The target is the ribosomal processing cysteine protease Prp from Spirochaetota, possibly a single domain of it: MIEVRACLGADGVLRRVDSSGHAGTGSAGRDLVCAAVSVLLRTAYEVLAQVPGTRVEGSAPEPGSLWFSLRDYPPGDADRLKGIGDFLLTGLSGLEREYPGALKLTMERHWREGYGS

The starting binder is a 77-residue minibinder: SEEEEEIAEALERLFKSFLRITRLMMERYPGVSESEFYKAARTLLDNFGKAIANRFDDDVAEKARAALEEALEEFLS

This is the structural model for those sequences.
């Protein structure tokens, strides 16, 4: 099972994503879910990194493990950044619903992350 | 094989769904230019291509890639 944990700031901007686990190999449904999750995560990361003035950190230290964190961004871009986060979460929620047991999405709000690094 | 063809069809369906989501976000946030939308849609396709190449054999990847390219062209028209 793939587990994705998403943390939102008080303003609704996606501040951090952690993904881990494997849907498995050789199974049509599991390989499909792994591919789709990877695509959504990578696309969101790359688009976030392209927004001028944003600082995004991230790493994929091993297969099936990925995280990224939005370290800083212009306050005027909050709506655009919410759009990128909505893209990711909408896609992941759809996968979780369509492929039960292959992906678990957990969303939470972590206000403190904005000040303490 | 039939299983591989089912995977390719499912990947095409997912890609079209993700393109639709991308367009909705562009419409919700009107400050996003058509150039930015095209770049995001191309990024999505490229990442699909990488994910497919890493997880499926060459026959599936080739068929899926061709279908995704065609779907993107139609979506942007």
């Amino acid at each position: 099972m793939i587990e994705v944990r998403a943390c939102l700031g008080a303003d609704g901007v996606l501040r951090r994503v952690d993904s881990s686990g494997h849907a498995g190999t050789g199974s049509a449904g599991r390989d499909l879910v792994c591919a789709a999750v990877s695509v959504l995560l990578r696309t969101a990361y790359e688009v976030l990194a392209q927004v001028p003035g944003t600082r995004v950190e991230g790493s994929a230290p091993e297969p099936g493990s990925l995280w990224f964190s939005l370290r800083d961004y212009p306050p005027g871009d909050a709506d655009r950044l919410k759009g990128i986060g909505d893209f990711l979460l909408t896609g992941l929620s759809g996968l979780e619903r369509e492929y039960p047991g292959a992906l678990k999405l957990t969303m939470e709000r972590h206000w403190r992350e904005g000040y303490g690094s | 094989s039939e299983e591989e063809e089912e995977i390719a069809e499912a990947l095409e369906r997912l890609f079209k769904s993700f393109l639709r989501i991308t367009r909705l976000m562009m419409e919700r946030y009107p400050g996003v230019s058509e150039s930015e939308f095209y770049k995001a849609a191309r990024t999505l396709l490229d990442n699909f291509g990488k994910a497919i190449a890493n997880r499926f054999d060459d026959d599936v990847a080739e068929k899926a890639r061709a279908a995704l390219e065609e779907a993107l062209e139609e979506f942007l028209s």

The site lies on the target's helices. The binder's first helix runs from target A28 and L32, across F87 and T90, to D86 and D79, while its second helix lies along target V39, T43, E46 and V47. No affinity experiment stands behind what follows; every structure and outcome is a prediction. Each design is made from the best so far, the current lead, and compared with it.

Binder I21, in the first helix, rests against target F87 and T90. Would you expect I21L to push affinity up or down? Down, and sharply, in the prediction. Leucine reaches the same residues, so the contacts alone don't explain the loss. Isoleucine branches right beside the backbone and leucine a carbon farther out, and that shape may matter here. The starting binder remains the lead.

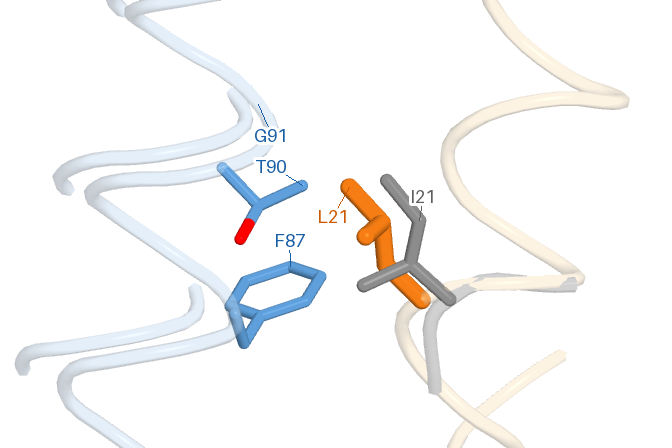
Close-up of I21L with target F87, T90 and G91, with the old side chain gray, the new one orange and the target's residues blue. Each close-up shows one of several predicted models, with close polar atoms joined by dashes; some don't hold up in repeat predictions, and the text doesn't count them.

Binder Y29 lies over target D79, K82 and G83, and binder T43, in the second helix, meets the target's own T43 and E46. Is the variant with Y29K and T43N a stronger binder? No, it is predicted to be far weaker, and both substitutions are dropped. Neither new side chain holds a steady contact. Losing the ring's broad face and threonine's methyl group could each be costly, but this design cannot divide the blame.

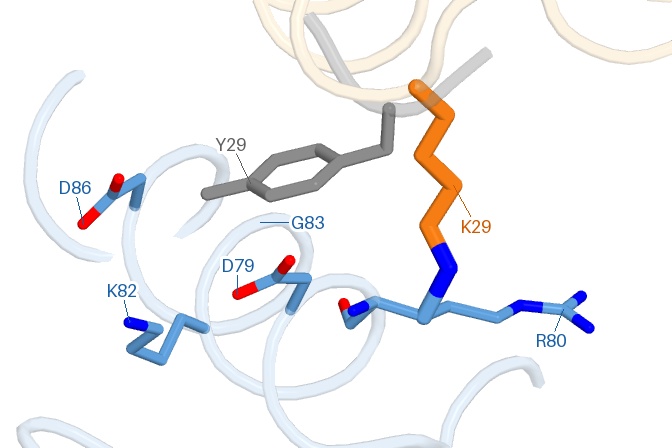
Close-up of Y29K with target D79, R80, K82, G83 and D86.

At the end of the second helix, binder R55 only grazes target D31, C34 and A35. Does R55Y help or hurt? It helps predicted binding, and this design becomes the current lead. Tyrosine settles onto C34 and A35, and binder F56 gains target L32, although binder L14 leaves target L95. A flat ring probably covers these small, nonpolar side chains better than a flexible, charged arginine does.

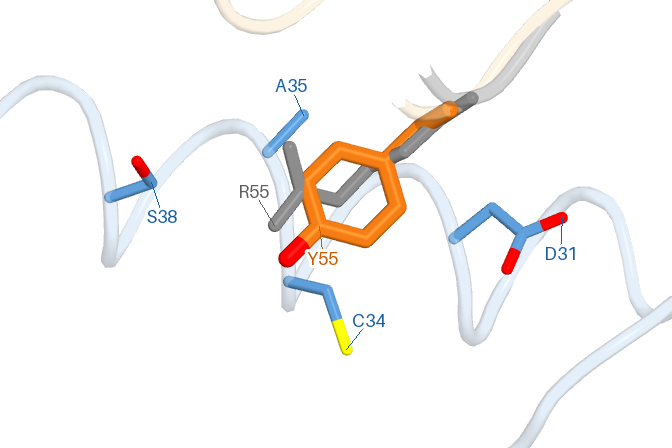
Close-up of R55Y with target D31, C34, A35 and S38.

In the first helix, binder L11 sits against target L32. What's your call on L11K: keep, cut or indifferent? Cut; predicted binding falls steeply. The model no longer places the binder with confidence, so there are no new contacts to read. The likely trouble is a charge brought into a nonpolar contact, where it would give up water with no partner in return.

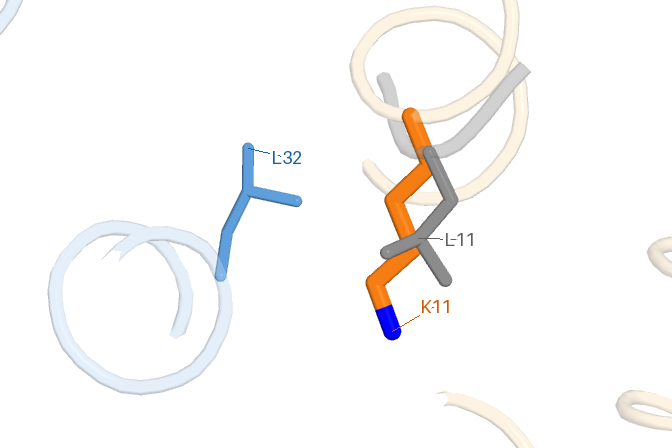
Close-up of L11K with target L32.

Binder F48 touches target V39, and Y55 covers target C34 and A35. Which way do F48Y and Y55L together move affinity? Down, by the computation, so neither is carried forward. Y48 still meets V39, but L55 only brushes D31 and A35. Binder A51 and F56 lose their hold on that end of the site, while binder L14 and V32 pick up target L95 and R80. The missing ring at 55 may contribute, as may the added hydroxyl at 48.

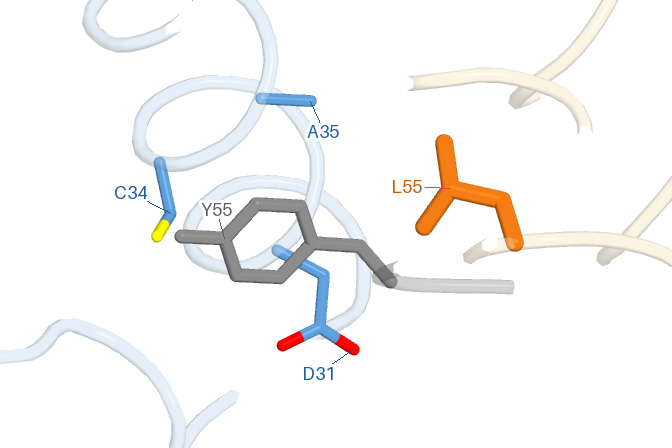
Close-up of Y55L with target D31, C34 and A35.

Recall that binder L11 rests on target L32, and I21 on target F87 and T90. Does the L11H and I21H variant bind more strongly? No, it is modelled as far weaker, and the lead stands. No reliable binding arrangement emerges. Polar rings plausibly suit these greasy spots poorly, though either substitution could account for the result.

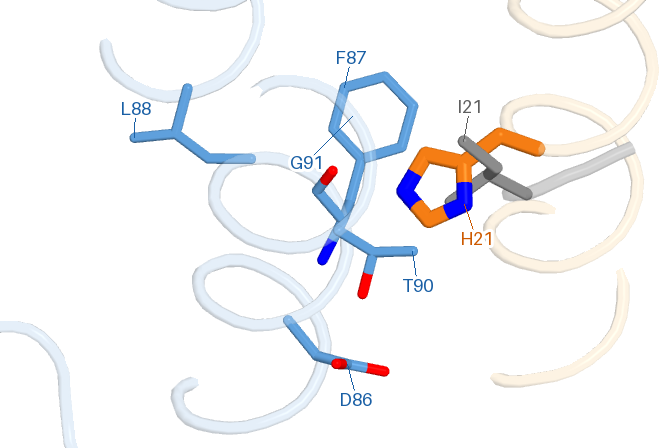
Close-up of I21H with target D86, F87, L88, T90 and G91.

In the current lead, binder R28 hardly reaches target D86, and binder A40 hardly reaches target V47. Do R28K and A40M help or hurt? Together they help in the prediction, and both pass into a new lead. K28 forms a salt bridge with D86, M40 stretches to V47 and F87, and binder V32 and E36 come against target R80. A better placed charge and a longer nonpolar side chain are both reasonable explanations, and the credit stays with the pair.

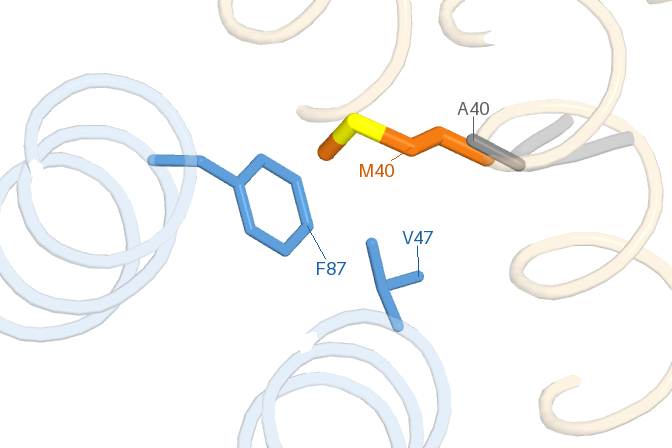
Close-up of A40M with target V47 and F87.

Binder E3 now has no lasting contact with the target, while Y55 lies on target C34 and A35. Keep, cut or indifferent for E3N with Y55F? Indifferent; computed binding is about flat, so the lead keeps E3 and Y55. N3 also stays clear of the target, and F55 lies against D31, L32 and A35. Binder T22 gains target F87, while binder A10 and A51 lose contact. This suggests that the ring at 55 matters more than its hydroxyl.

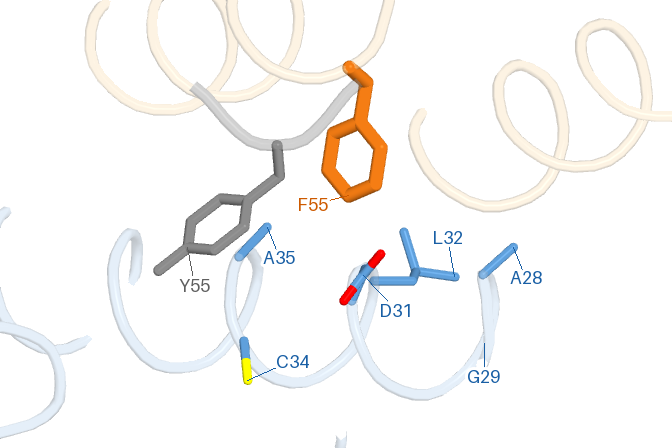
Close-up of Y55F with target A28, G29, D31, L32, C34 and A35.

Binder L11 meets target L32, and M40 spans target V47 and F87. Do you think L11V and M40T raise affinity or lower it? They lower it, according to the model, and are set aside. V11 scarcely reaches L32, and T40 keeps only V47. Binder A10 loses L32, and binder V32 and E36 pack less against target R80, though binder F56 gains target A28. Both new side chains are shorter, so lost reach is a likely cause at either position.

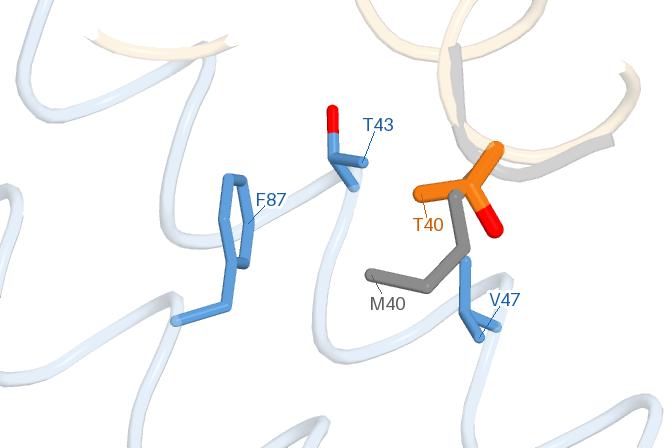
Close-up of M40T with target T43, V47 and F87.

Binder F18 nestles among target A36, L40 and L95, a helical turn from I21 on target F87 and T90. Is the F18S and I21L variant a stronger binder? No, its predicted binding is much weaker, and the lead is unchanged. S18 touches F87 instead of the ring's former partners, L21 keeps F87 and T90, and binder L44 gains F87. Serine probably leaves a hollow, but I21L is already very costly alone, so the price of F18S is unknown.

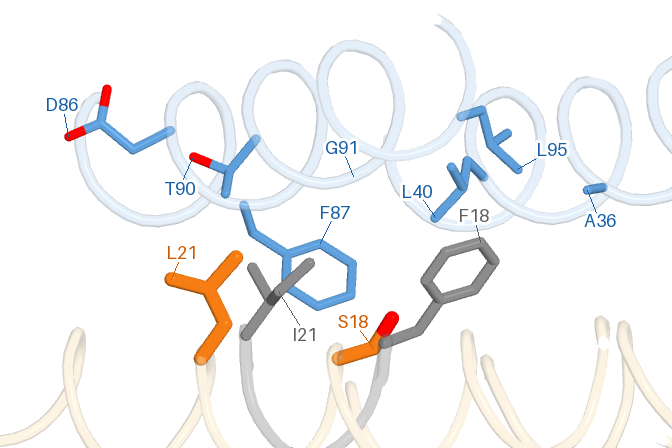
Close-up of F18S and I21L with target A36, L40, D86, F87, T90, G91 and L95.

Binder F48 leans on target V39. Taken by itself, does F48Y help or hurt? It hurts predicted binding, so phenylalanine stays. Y48 keeps V39 and binder L14 gains target L95, so the contacts offer no clear cause. Perhaps the hydroxyl is crowded or lacks a hydrogen-bond partner. It also follows that the earlier loss with F48Y and Y55L cannot simply be pinned on Y55L.

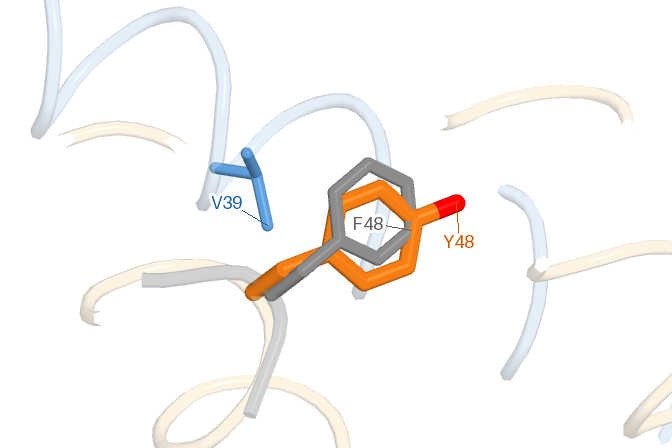
Close-up of F48Y with target V39.

In the current lead, binder Y29 covers target D79, K82, G83 and D86, and hydrogen-bonds to D86. Would you keep Y29N, cut it, or be indifferent? Cut; modelled binding worsens. N29 touches only G83, and the salt bridge from binder K28 to D86 disappears too. Glycine leaves an open patch on the target helix, and tyrosine seems able to cover it while holding D86, a span too long for asparagine.

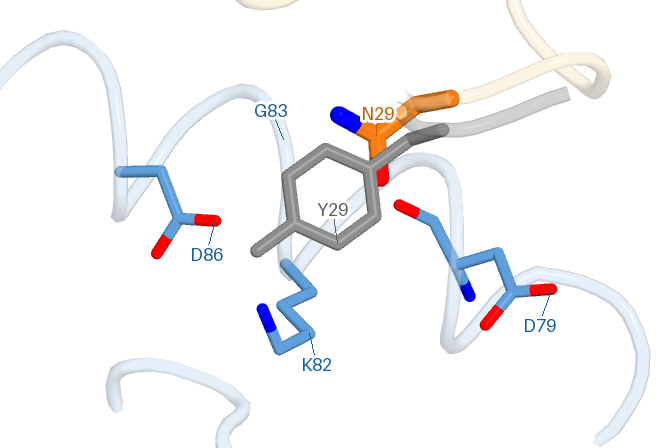
Close-up of Y29N with target D79, K82, G83 and D86.

Binder T22 is at the edge of contact with target F87, and P30, in the loop after the first helix, skims target D79. Do T22M and P30G send affinity up or down? Up, in the prediction, and the new lead carries both. M22 presses against F87, while G30 has no steady partner. Binder M26 gains target G83 and I84, and binder T43 gains target V47, though binder M40 gives up F87 and E36 packs less against target R80. Methionine may fill space beside the aromatic ring, and glycine may let the helix end settle, but their effects are not separated.

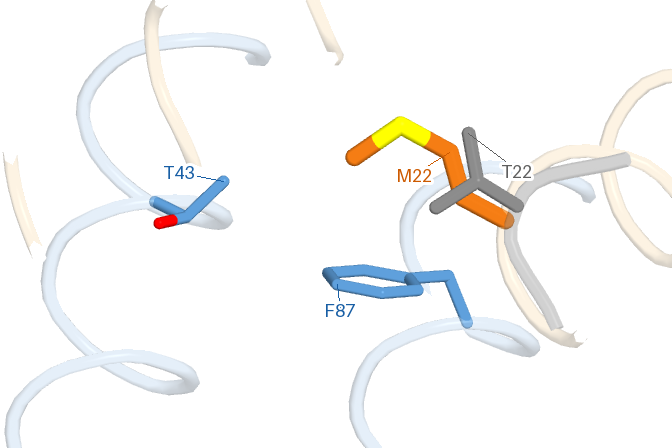
Close-up of T22M with target T43 and F87.

Binder I21 still rests on target F87 and T90. Is the I21V variant a stronger binder? No, it is predicted to bind about as well, and the lead retains isoleucine. Valine holds the same contacts with one carbon fewer. Like isoleucine, and unlike leucine or histidine, it branches beside the backbone, which suggests that this shape matters more than bulk.

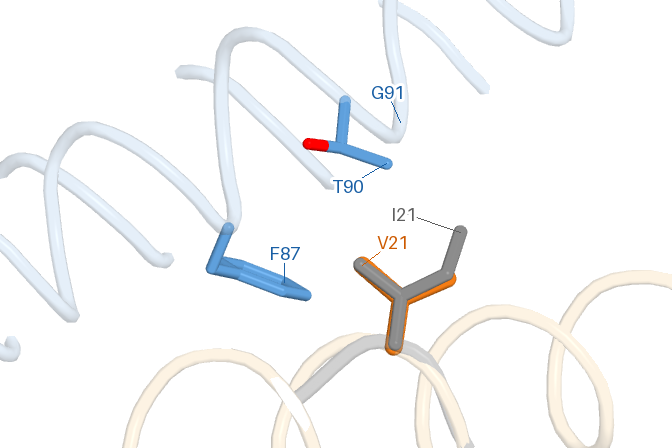
Close-up of I21V with target F87, T90 and G91.

Binder E36 forms a salt bridge with target R80. Binder N47 touches target V39 and R42 and hydrogen-bonds to target T43 and E46. Do E36Q and N47S help or hurt? Neither, as far as the computation can tell, so they are not adopted. Q36 only grazes R80, S47 keeps V39 and the hydrogen bond to target T43, and binder F18 gains V39. The lost polar contacts may be worth little because water competes for them, or the new packing may offset them.

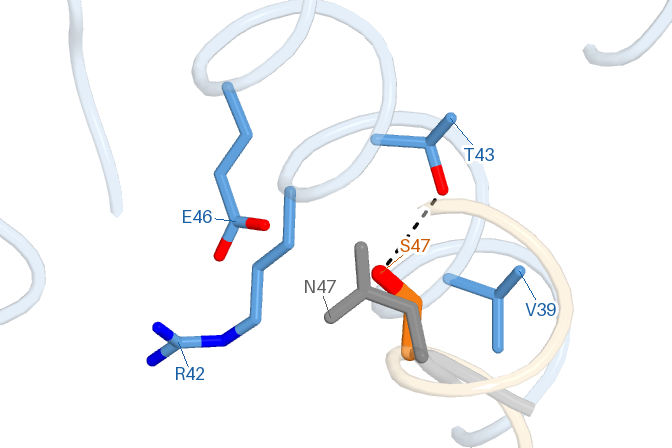
Close-up of N47S with target V39, R42, T43 and E46.

Binder F18 sits among target A36, L40 and L95, and Y29 lies across target D79, K82, G83 and D86. What is your call on F18H with Y29M? Cut; expected binding drops a long way. H18 retains only L40, and M29 moves to R80, with no hydrogen bond to D86. Binder N47 loses target R42, while binder L14 gains target L95. A more polar ring at 18 and the absence of a ring at 29 could both contribute.

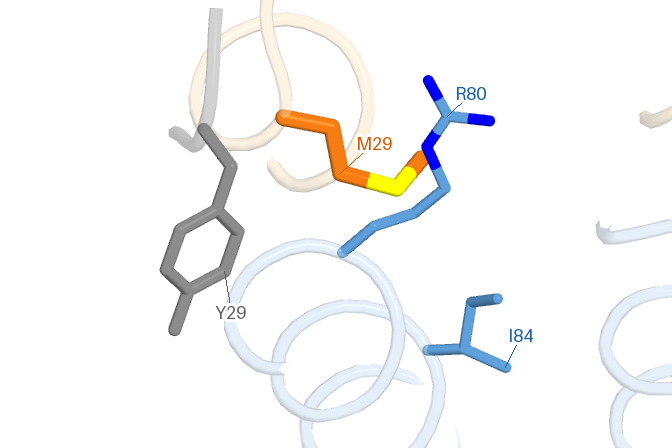
Close-up of Y29M with target R80 and I84, with the old binder laid onto the new pose.

The best design overall carries T22M, R28K, P30G, A40M and R55Y. It is predicted to bind far better than the start, with a confidently modelled interface.

Its sequence is: SEEEEEIAEALERLFKSFLRIMRLMMEKYGGVSESEFYKMARTLLDNFGKAIANYFDDDVAEKARAALEEALEEFLS

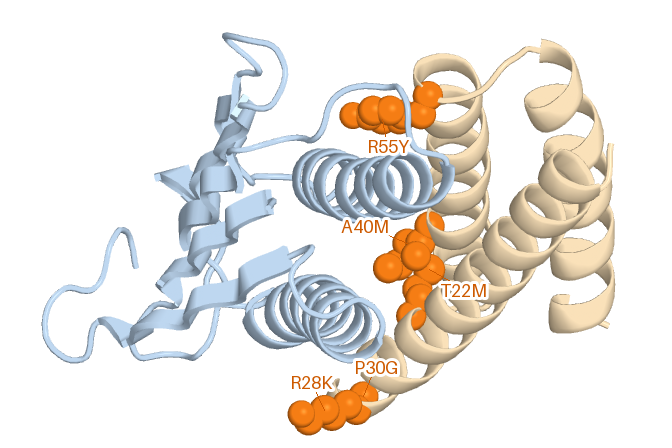
The whole final complex, with the target pale blue, the binder pale orange and the side chains that differ from the start as orange spheres.

So what does this target want from a binder? The predictions favor a nonpolar face along the first helix: leucine at 11 against target L32, phenylalanine at 18 among target A36, L40 and L95, and isoleucine or valine at 21 on target F87 and T90. At that helix's end, they favor tyrosine at 29, covering target G83 and hydrogen-bonding to D86. On the second helix, they favor phenylalanine at 48 on target V39 and an aromatic ring at 55 near target A35. Methionines at 22 and 40, reaching target F87 and V47, also look useful, though their gains come paired with glycine at 30 and lysine at 28 respectively. The polar contacts of binder 36 and 47 appear more negotiable.

The same predictions argue against a charge at 11, leucine at 21, tyrosine at 48 and asparagine at 29. With less certainty, since the evidence comes from paired substitutions, they also discourage shorter or more polar side chains at 11, 18 and 40, histidine at 21 and asparagine at 43.